# A minibinder against a MarR family transcriptional regulator

The binder covers a patch of this MarR family transcriptional regulator made mainly of one helix face and the strands and loop beside it. The surface mixes aliphatic and small polar side chains with several charged ones, most of them basic.

Target sequence: MMELIERFEIFTNSLTKAYKCIQKIKLAEAERMGMKANHMMCMYYLGKNPEGLTATELCKLCIEDKAAVSRTIVDLTEKGFVRPAERDSGRKYRTKIMLTPEGIEINKQMNEAIAMGVSKASSSLNEEDRENFYRVFLHITDNLERICDLYKQEK

Starting binder, 75 residues: QGPAEALEALLNTQPNIKANVLAVRIARDLAIEEPGERARVIAIAERYLAKLEKTDDEEAKRIVREIIAELKALQ

A model of the two together, with the target as the first chain:
Amino acid sequence: MMELIERFEIFTNSLTKAYKCIQKIKLAEAERMGMKANHMMCMYYLGKNPEGLTATELCKLCIEDKAAVSRTIVDLTEKGFVRPAERDSGRKYRTKIMLTPEGIEINKQMNEAIAMGVSKASSSLNEEDRENFYRVFLHITDNLERICDLYKQEK
Amino acid sequence: QGPAEALEALLNTQPNIKANVLAVRIARDLAIEEPGERARVIAIAERYLAKLEKTDDEEAKRIVREIIAELKALQ
């Protein structure tokens, strides 16, 4: 029982630390490109939704208040990374915000820089160890999702 | 921080007309869901329209006029 508790603490603490380190790397890369953390989040969701998102949708997805989202959209417009959808949505629909071609490119560059920076953490591992890590980690993650689903069903 | 306060701060600090018109469009969209903010957003948009009338940007004027009319129709 004590050995099991210790292993769980190592797993949990290491996972939290890895996540926090990756977030710091993401932020550092965003700052190099002239973006703040909330700019990053907004750019991420706009990249996943090429037809655009409204300010209300961005508030929900980014978990940000309306003033912060308004300021972010205006800042990104000034930087040339976003634009309003032209009149294709019409006046019946709320203003959709889209990435410009420059916004798409900066997202790509940021994602590539982050991936390269994070990949250095495993660069000294041989291919077998890297493959085994992902296999075992994904297996555990899938099981944890299944366990979470069981708790939802009991509620 | 409601939509009206955010709009006023942006319009006071942002010199770019395209960015300011977008700020007004966003404030309209957010004020649709916050009825108590509509009168203030209208007032701020009307003050900005007065500044736009001194320019030759006819598209910006049209967009802001339409937004004001839209919000007034909801009151």
């Amino acid at each position: 029982m004590m050995e099991l508790i210790e292993r769980f603490e190592i797993f949990t603490n290491s996972l939290t630390k890895a996540y926090k380190c990756i977030q710091k790397i993401k932020l550092a890369e965003a700052e190099r490109m002239g973006m703040k953390a909330n700019h990053m989040m907004c750019m991420y969701y706009l990249g996943k939704n090429p037809e655009g998102l409204t300010a209300t949708e961005l508030c929900k997805l980014c978990i940000e208040d309306k003033a912060a989202v308004s300021r972010t959209i205006v800042d990104l417009t000034e930087k040339g990374f976003v634009r309003p959808a032209e009149r294709d949505s019409g006046r019946k629909y709320r203003t959709k915000i889209m990435l410009t071609p420059e916004g798409i490119e900066i997202n790509k560059q940021m994602n590539e820089a982050i991936a390269m920076g994070v990949s250095k953490a495993s660069s000294s591992l041989n291919e077998e160890d890297r493959e085994n890590f992902y296999r075992v980690f994904l297996h555990i993650t899938d099981n944890l999702e299944r366990i979470c689903d069981l708790y939802k069903q009991e509620k | 921080q409601g939509p009206a306060e955010a709009l006023e701060a942006l319009l006071n600090t942002q010199p770019n007309i395209k960015a300011n018109v977008l700020a007004v469009r966003i404030a309209r969209d957010l004020a649709i869901e916050e009825p108590g903010e509509r009168a203030r957003v209208i007032a701020i948009a009307e003050r900005y329209l007065a500044k736009l009338e001194k320019t030759d940007d006819e598209e910006a004027k049209r967009i802001v006029r339409e937004i004001i009319a839209e919000l007034k129709a909801l009151q």

At the start, binder helix 1 and the loop after it lie along the target helix from Ala67 to Glu78. Binder helix 2 covers target Lys66, Ser70, Ile73 and Thr77, and extends to Pro84 and Ile97 in the strands and Arg94 and Thr95 in the loop. However plausible, all structures and binding effects described here are computed rather than measured.

## 1. Leu22Thr

Leu22Thr, in binder helix 2, raises predicted affinity and becomes the running best. Leucine rests against target Ile73, Thr77, Pro84 and Ile97, whereas threonine only grazes them. Binder Ala19 now meets target Thr77, so the smaller side chain may let the helix settle closer.

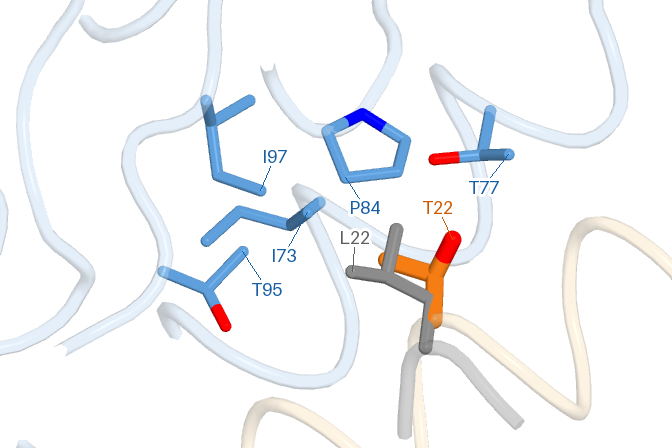
Leu22Thr, with the old side chain in gray, the new one in orange, and target Ile73, Thr77, Pro84 and Ile97 in blue. The close-ups each come from a single predicted structure, whose polar contacts are dashed; the text counts only contacts that most of the models share.

## 2. Ile26Gly

Ile26Gly, a turn further along helix 2, is predicted to weaken binding greatly. Isoleucine lies against target Ile73, and with glycine the binder cannot be placed reliably. Loss of the nonpolar contact and a more flexible helix could both contribute.

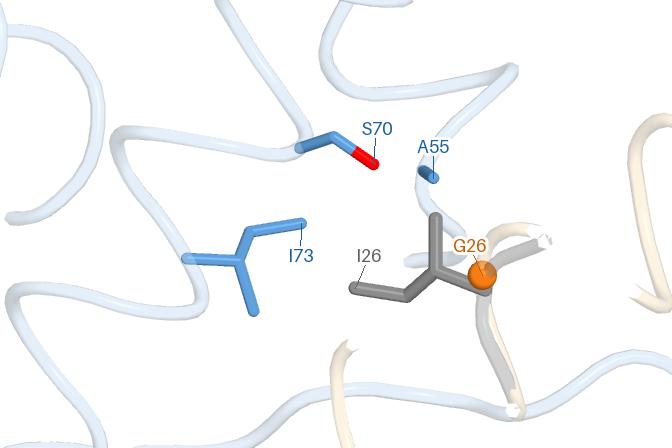
Ile26Gly laid onto the earlier design's pose, near target Ala55, Ser70 and Ile73.

## 3. Asp29Ser

With Asp29Ser in helix 2, predicted affinity falls sharply. Aspartate touches target Arg94 and hydrogen bonds to both the backbone and side chain of Thr95. The serine design has no dependable binding mode, perhaps because a short, neutral hydroxyl cannot reproduce the carboxylate's bonds.

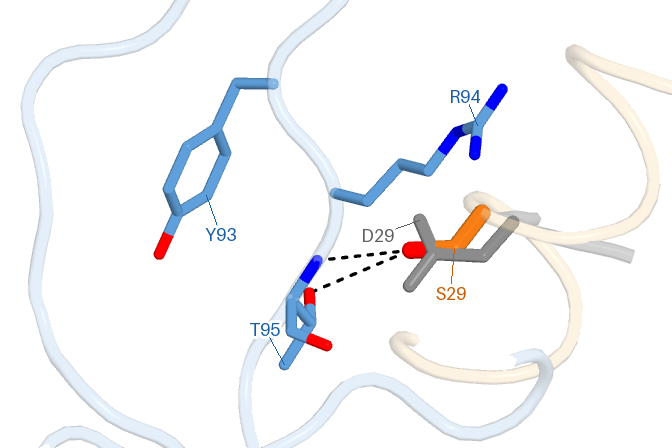
Asp29Ser beside target Tyr93, Arg94 and Thr95.

## 4. Gln14Leu

Gln14Leu, in the loop after helix 1, is inferior by the score. Glutamine contacts target Glu78, while leucine turns to Val74, and binder Ala19 loses target Thr77. A purely nonpolar side chain seems a poorer match beside an acidic residue.

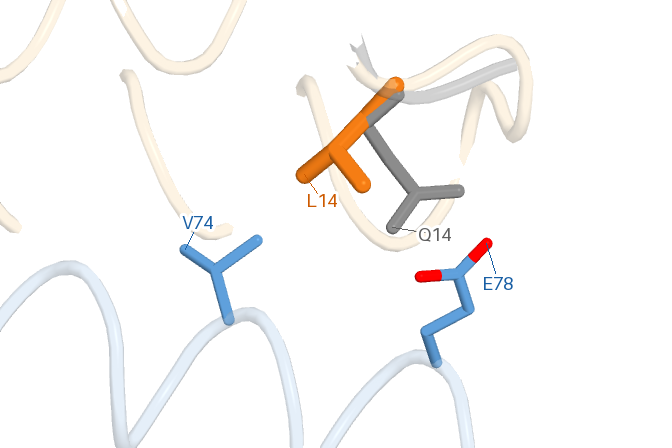
Gln14Leu with target Val74 and Glu78.

## 5. Asp29Gln

Asp29Gln is predicted to destabilize the complex severely. Where aspartate bonds to target Thr95, glutamine leaves the binder's position uncertain. Glutamine can form hydrogen bonds but is longer and uncharged, which suggests that polarity alone is not enough.

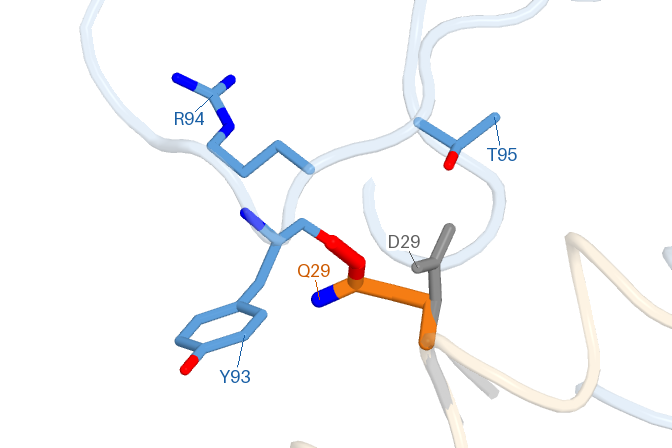
Asp29Gln near target Tyr93, Arg94 and Thr95.

## 6. Ala23Trp

Ala23Trp, in helix 2, makes the design far less likely to bind, by the model. Alanine just brushes target Val74, and no convincing complex emerges with tryptophan. The indole probably needs more room than the facing helices allow.

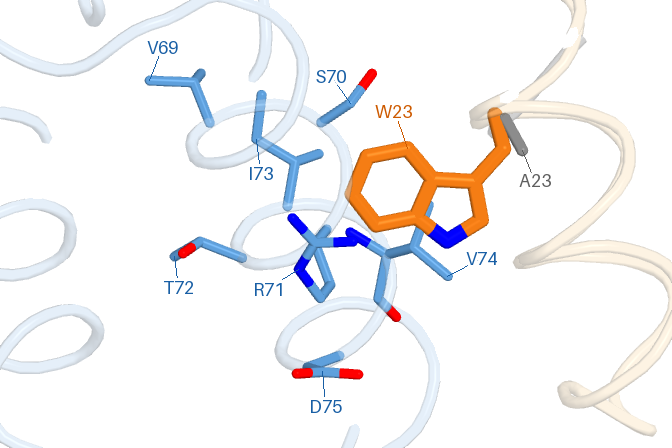
Ala23Trp laid onto the earlier design's pose, alongside target Val69 through Asp75.

## 7. Gln14Tyr

Gln14Tyr leaves predicted affinity about the same and is not carried forward. Tyrosine keeps the contact with target Glu78, reaches Val74 and hydrogen bonds to Asp75. The contacts do not explain why these additions bring no clear gain.

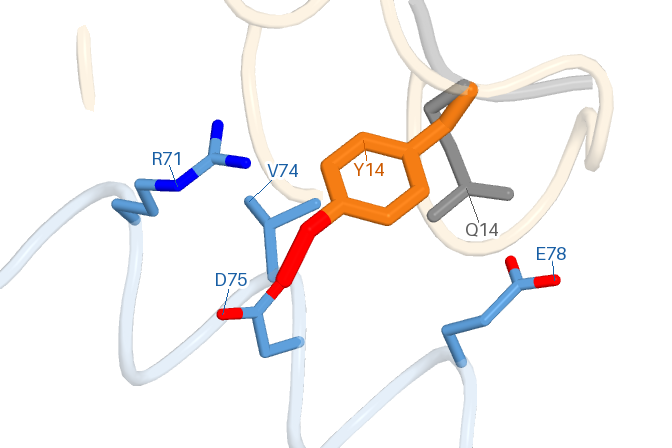
Gln14Tyr among target Arg71, Val74, Asp75 and Glu78.

## 8. Gln14Asn

Predicted affinity falls with Gln14Asn. Asparagine hydrogen bonds to target Glu78, which glutamine leans against, but binder Ala6 loses target Ala67 and binder Leu10 loses target Ser70 and Arg71. The shorter amide may make its bond at the cost of shifting helix 1.

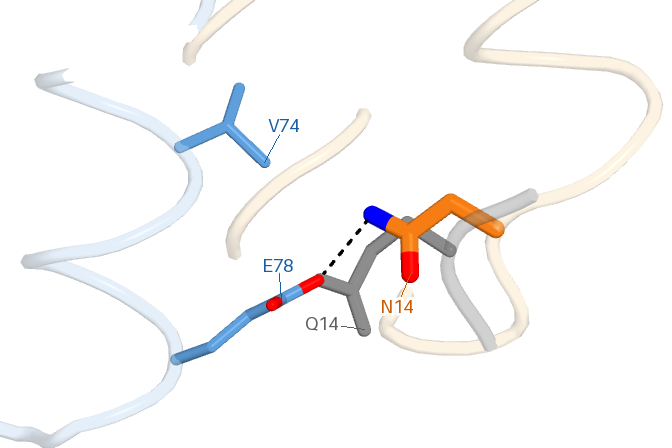
Gln14Asn beside target Val74 and Glu78.

## 9. Thr22Lys

Thr22Lys is far inferior to the running best by the score. Threonine sits lightly over target Ile73, Thr77, Pro84 and Ile97, and the lysine design finds no trustworthy placement. A long, charged side chain is probably hard to accommodate in this largely nonpolar patch.

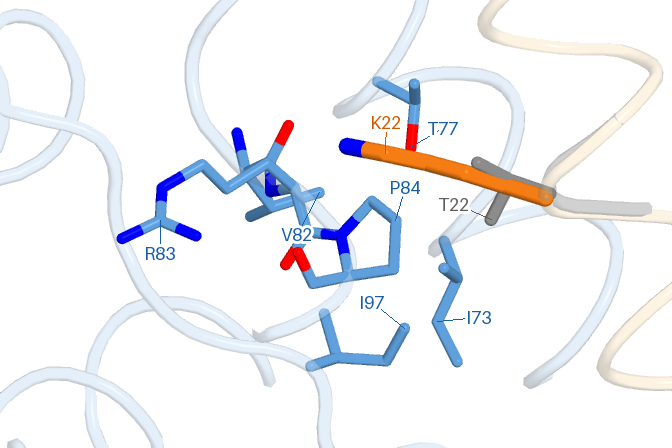
Thr22Lys laid onto the earlier design's pose, near target Ile73, Thr77, Pro84 and Ile97.

## 10. Asp29Phe

Asp29Phe is predicted to weaken binding drastically, and the arrangement of the complex becomes uncertain. A phenyl ring cannot replace aspartate's hydrogen bonds to target Thr95. Together with serine and glutamine, it points to a need for a short carboxylate here.

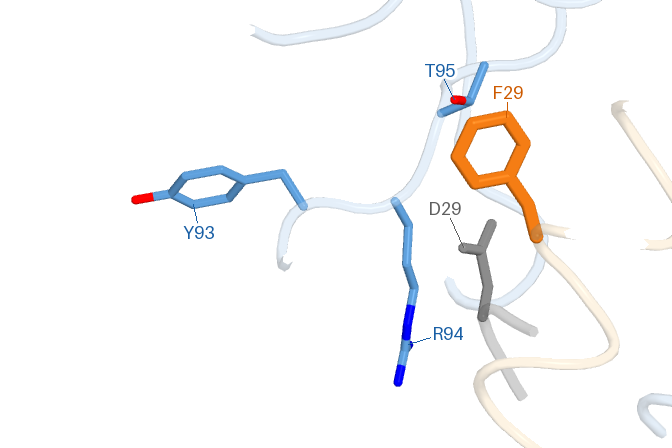
Asp29Phe with target Tyr93, Arg94 and Thr95.

## 11. Ala23Met

Predicted affinity falls steeply with Ala23Met. Alanine's faint contact with target Val74 gives way to a binder with no settled position. Methionine is slimmer and more flexible than tryptophan, yet apparently still too large.

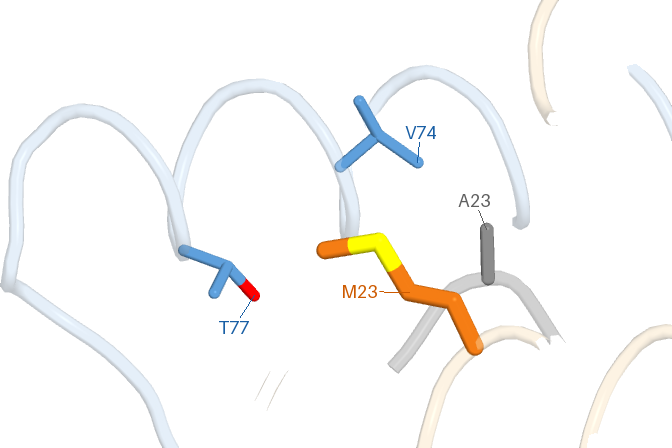
Ala23Met near target Val74 and Thr77.

## 12. Arg62Gln

Arg62Gln, in helix 4, is about level with the running best by the score and is not kept. Arginine only skims target Ser89, and glutamine makes no lasting target contact, consistent with a peripheral position.

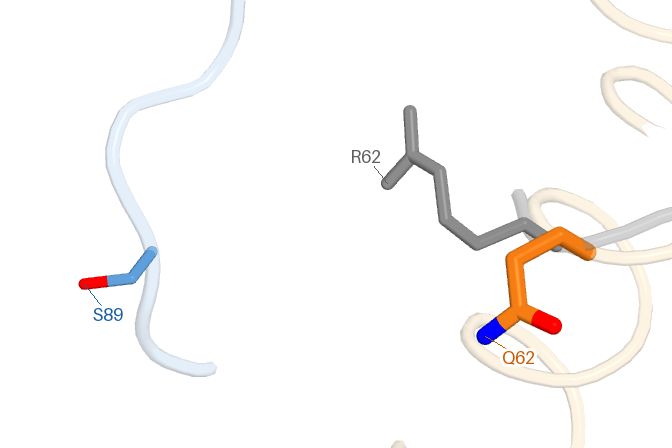
Arg62Gln with target Ser89.

## 13. Ile26Tyr

With Ile26Tyr, the design is much less likely to bind, by the model. Isoleucine meets target Ile73, but the tyrosine design cannot be positioned with confidence. Fitting a large ring and burying its hydroxyl in nonpolar surroundings may be too costly.

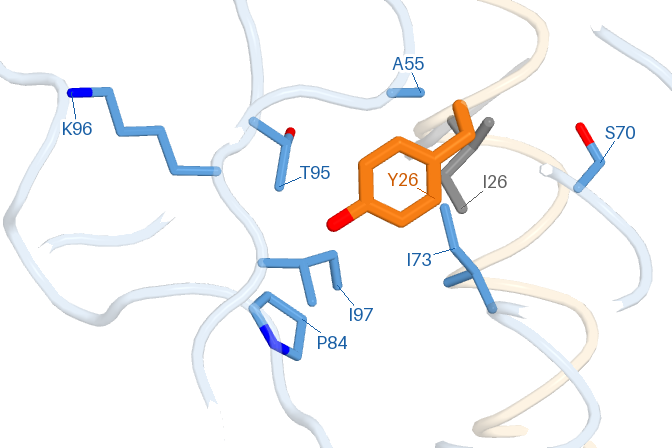
Ile26Tyr among target Ala55, Ser70, Ile73, Pro84, Thr95 and Ile97.

## 14. Leu10Ile

Leu10Ile, in helix 1, is predicted to stabilize the complex and joins Thr22 in the running best. Both isomers contact target Ser70, Arg71 and Val74, while binder Gln14 shifts from target Glu78 to Val74. Branching nearer the backbone may improve the fit, though the contacts alone do not explain the gain.

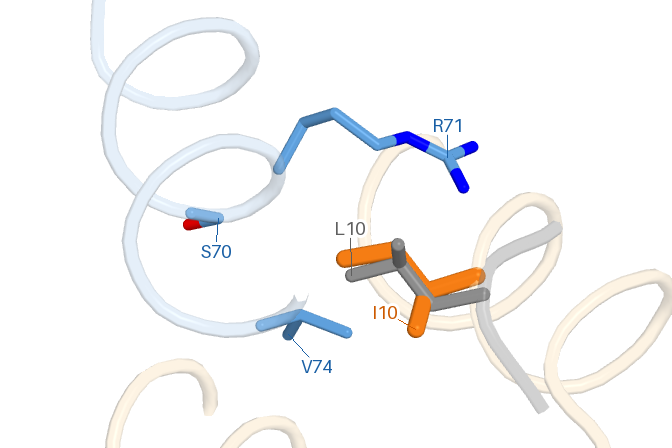
Leu10Ile with target Ser70, Arg71 and Val74.

## 15. Arg25Gln

Predicted affinity is essentially unchanged by Arg25Gln in helix 2, so arginine stays. Glutamine keeps the contact with target Pro84 and adds Thr95. Binder Gln14 regains target Glu78, and binder Glu66 forms a salt bridge with target Arg87, all without evident net benefit.

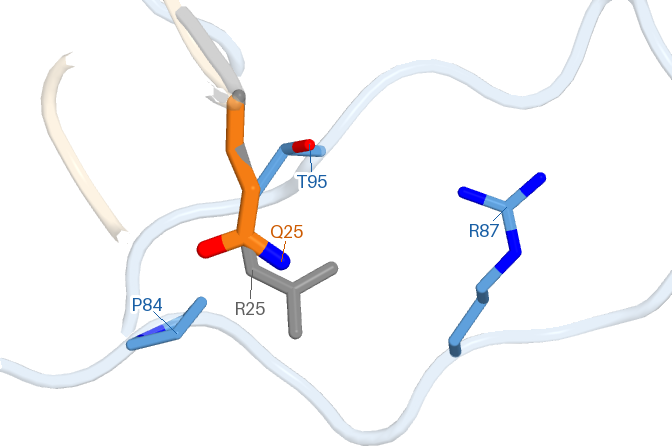
Arg25Gln near target Pro84, Arg87 and Thr95.

## 16. Ile26Phe

Ile26Phe is predicted to weaken binding. The ring keeps isoleucine's contact with target Ile73 and reaches Ala55, Leu58, Val69 and Ser70. Binder Leu30 gains target Ala55 and binder Glu34 gains target Lys66, but binder Asn16 loses target Glu78. The extra bulk may tilt the binder, offsetting the broader contact.

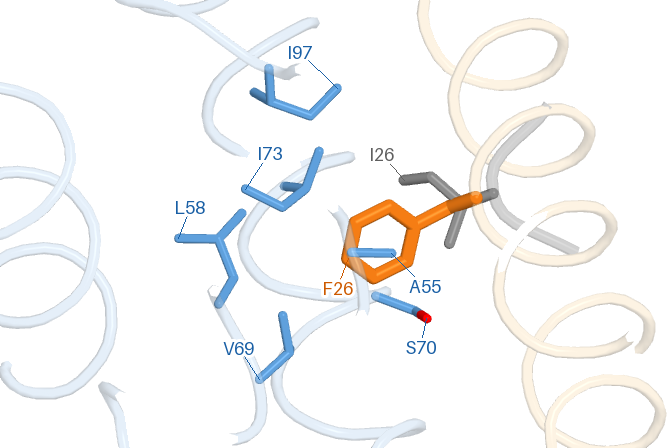
Ile26Phe among target Ala55, Leu58, Val69, Ser70 and Ile73.

## 17. Ala6Gly

By the score, Ala6Gly in helix 1 is inferior. Alanine's methyl group rests on target Ala67, which glycine hardly reaches, and binder Asn16 and Ala19 both lose target Glu78. The methyl probably helps to seat the binder and steady its helix.

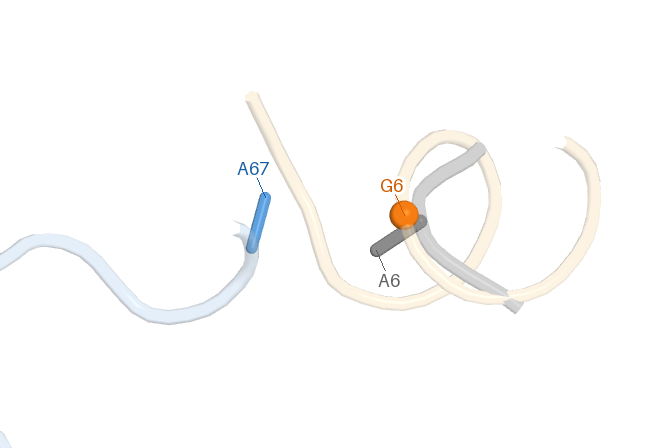
Ala6Gly beside target Ala67.

## 18. Leu30Asp

Leu30Asp, in helix 2, is predicted to strengthen binding and enters the running best. Leucine lies against target Lys66, whereas aspartate forms a salt bridge with it, the likely source of the gain. Binder Ala19 also gains target Val74, and binder Arg25 gains target Thr95. The improvement comes even though binder Arg28 loses its hydrogen bond to target Thr95 and approaches the like charge of Arg94.

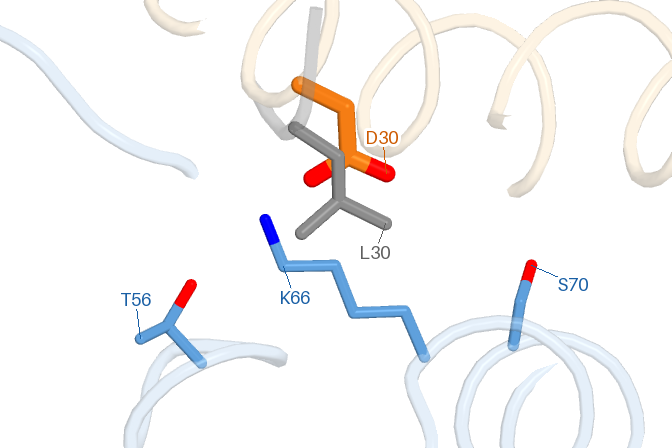
Leu30Asp with target Thr56, Lys66 and Ser70.

## 19. Ala23Ile

Ala23Ile is predicted to destabilize the complex and is not kept. Where alanine only grazes target Val74, isoleucine presses on both Ser70 and Val74. Binder Ile26 and Glu33 gain contacts with target Ala55 and Arg94, respectively. However, binder Gln1 loses target Ala67, binder Ala19 loses target Glu78, and binder Thr13 loses its hydrogen bond to target Arg71. Added bulk again seems to disturb how the helices meet.

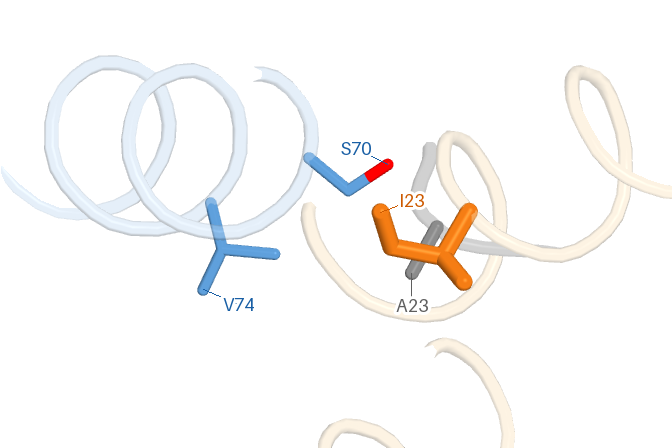
Ala23Ile beside target Ser70 and Val74.

## The best design

The best design combines Leu22Thr, Leu10Ile and Leu30Asp. It is far superior to the start by the score, and its interface is predicted with confidence.

Final sequence: QGPAEALEAILNTQPNIKANVTAVRIARDDAIEEPGERARVIAIAERYLAKLEKTDDEEAKRIVREIIAELKALQ

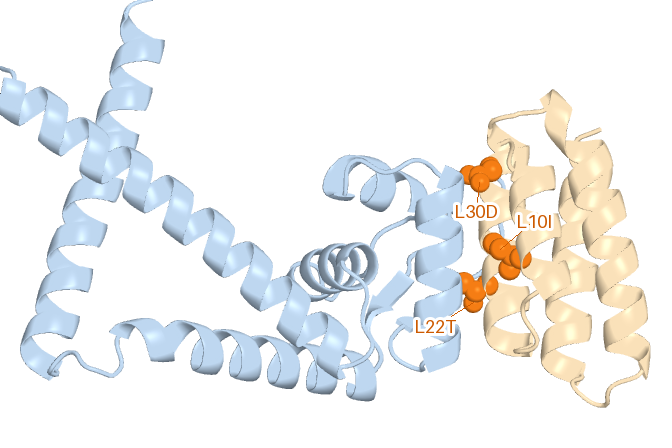
The whole final complex, with the target in pale blue, the binder in pale orange, and the side chains changed by Leu10Ile, Leu22Thr and Leu30Asp as orange spheres.

## What this target wants from a binder

The predictions favor acidic side chains facing the target's basic residues. Binder Asp29 lies against target Arg94 and hydrogen bonds to Thr95, and every replacement tried greatly lowers predicted affinity. Aspartate is also preferred to leucine at binder position 30, opposite target Lys66. Binder Glu33 and Glu34 form salt bridges with target Arg94 and Lys66, respectively, though no edit tests them.

Along the target helix, the predictions favor side chains of closely matched size: isoleucine at binder position 26 against target Ile73, isoleucine at 10 against target Ser70 and Val74, alanine at 6 and 23, and a compact threonine at 22. Binder position 14 appears to need both reach and a polar tip, as glutamine or tyrosine provides. Positions 25 and 62 accept glutamine in place of arginine with little change.

On the binder, the predictions argue against bulk at 23, lysine at 22, aromatic rings at 26, glycine at 6 or 26, and leucine or asparagine at 14. They favor judging each edit across the whole interface, since a side chain that gains contacts of its own can cost others elsewhere.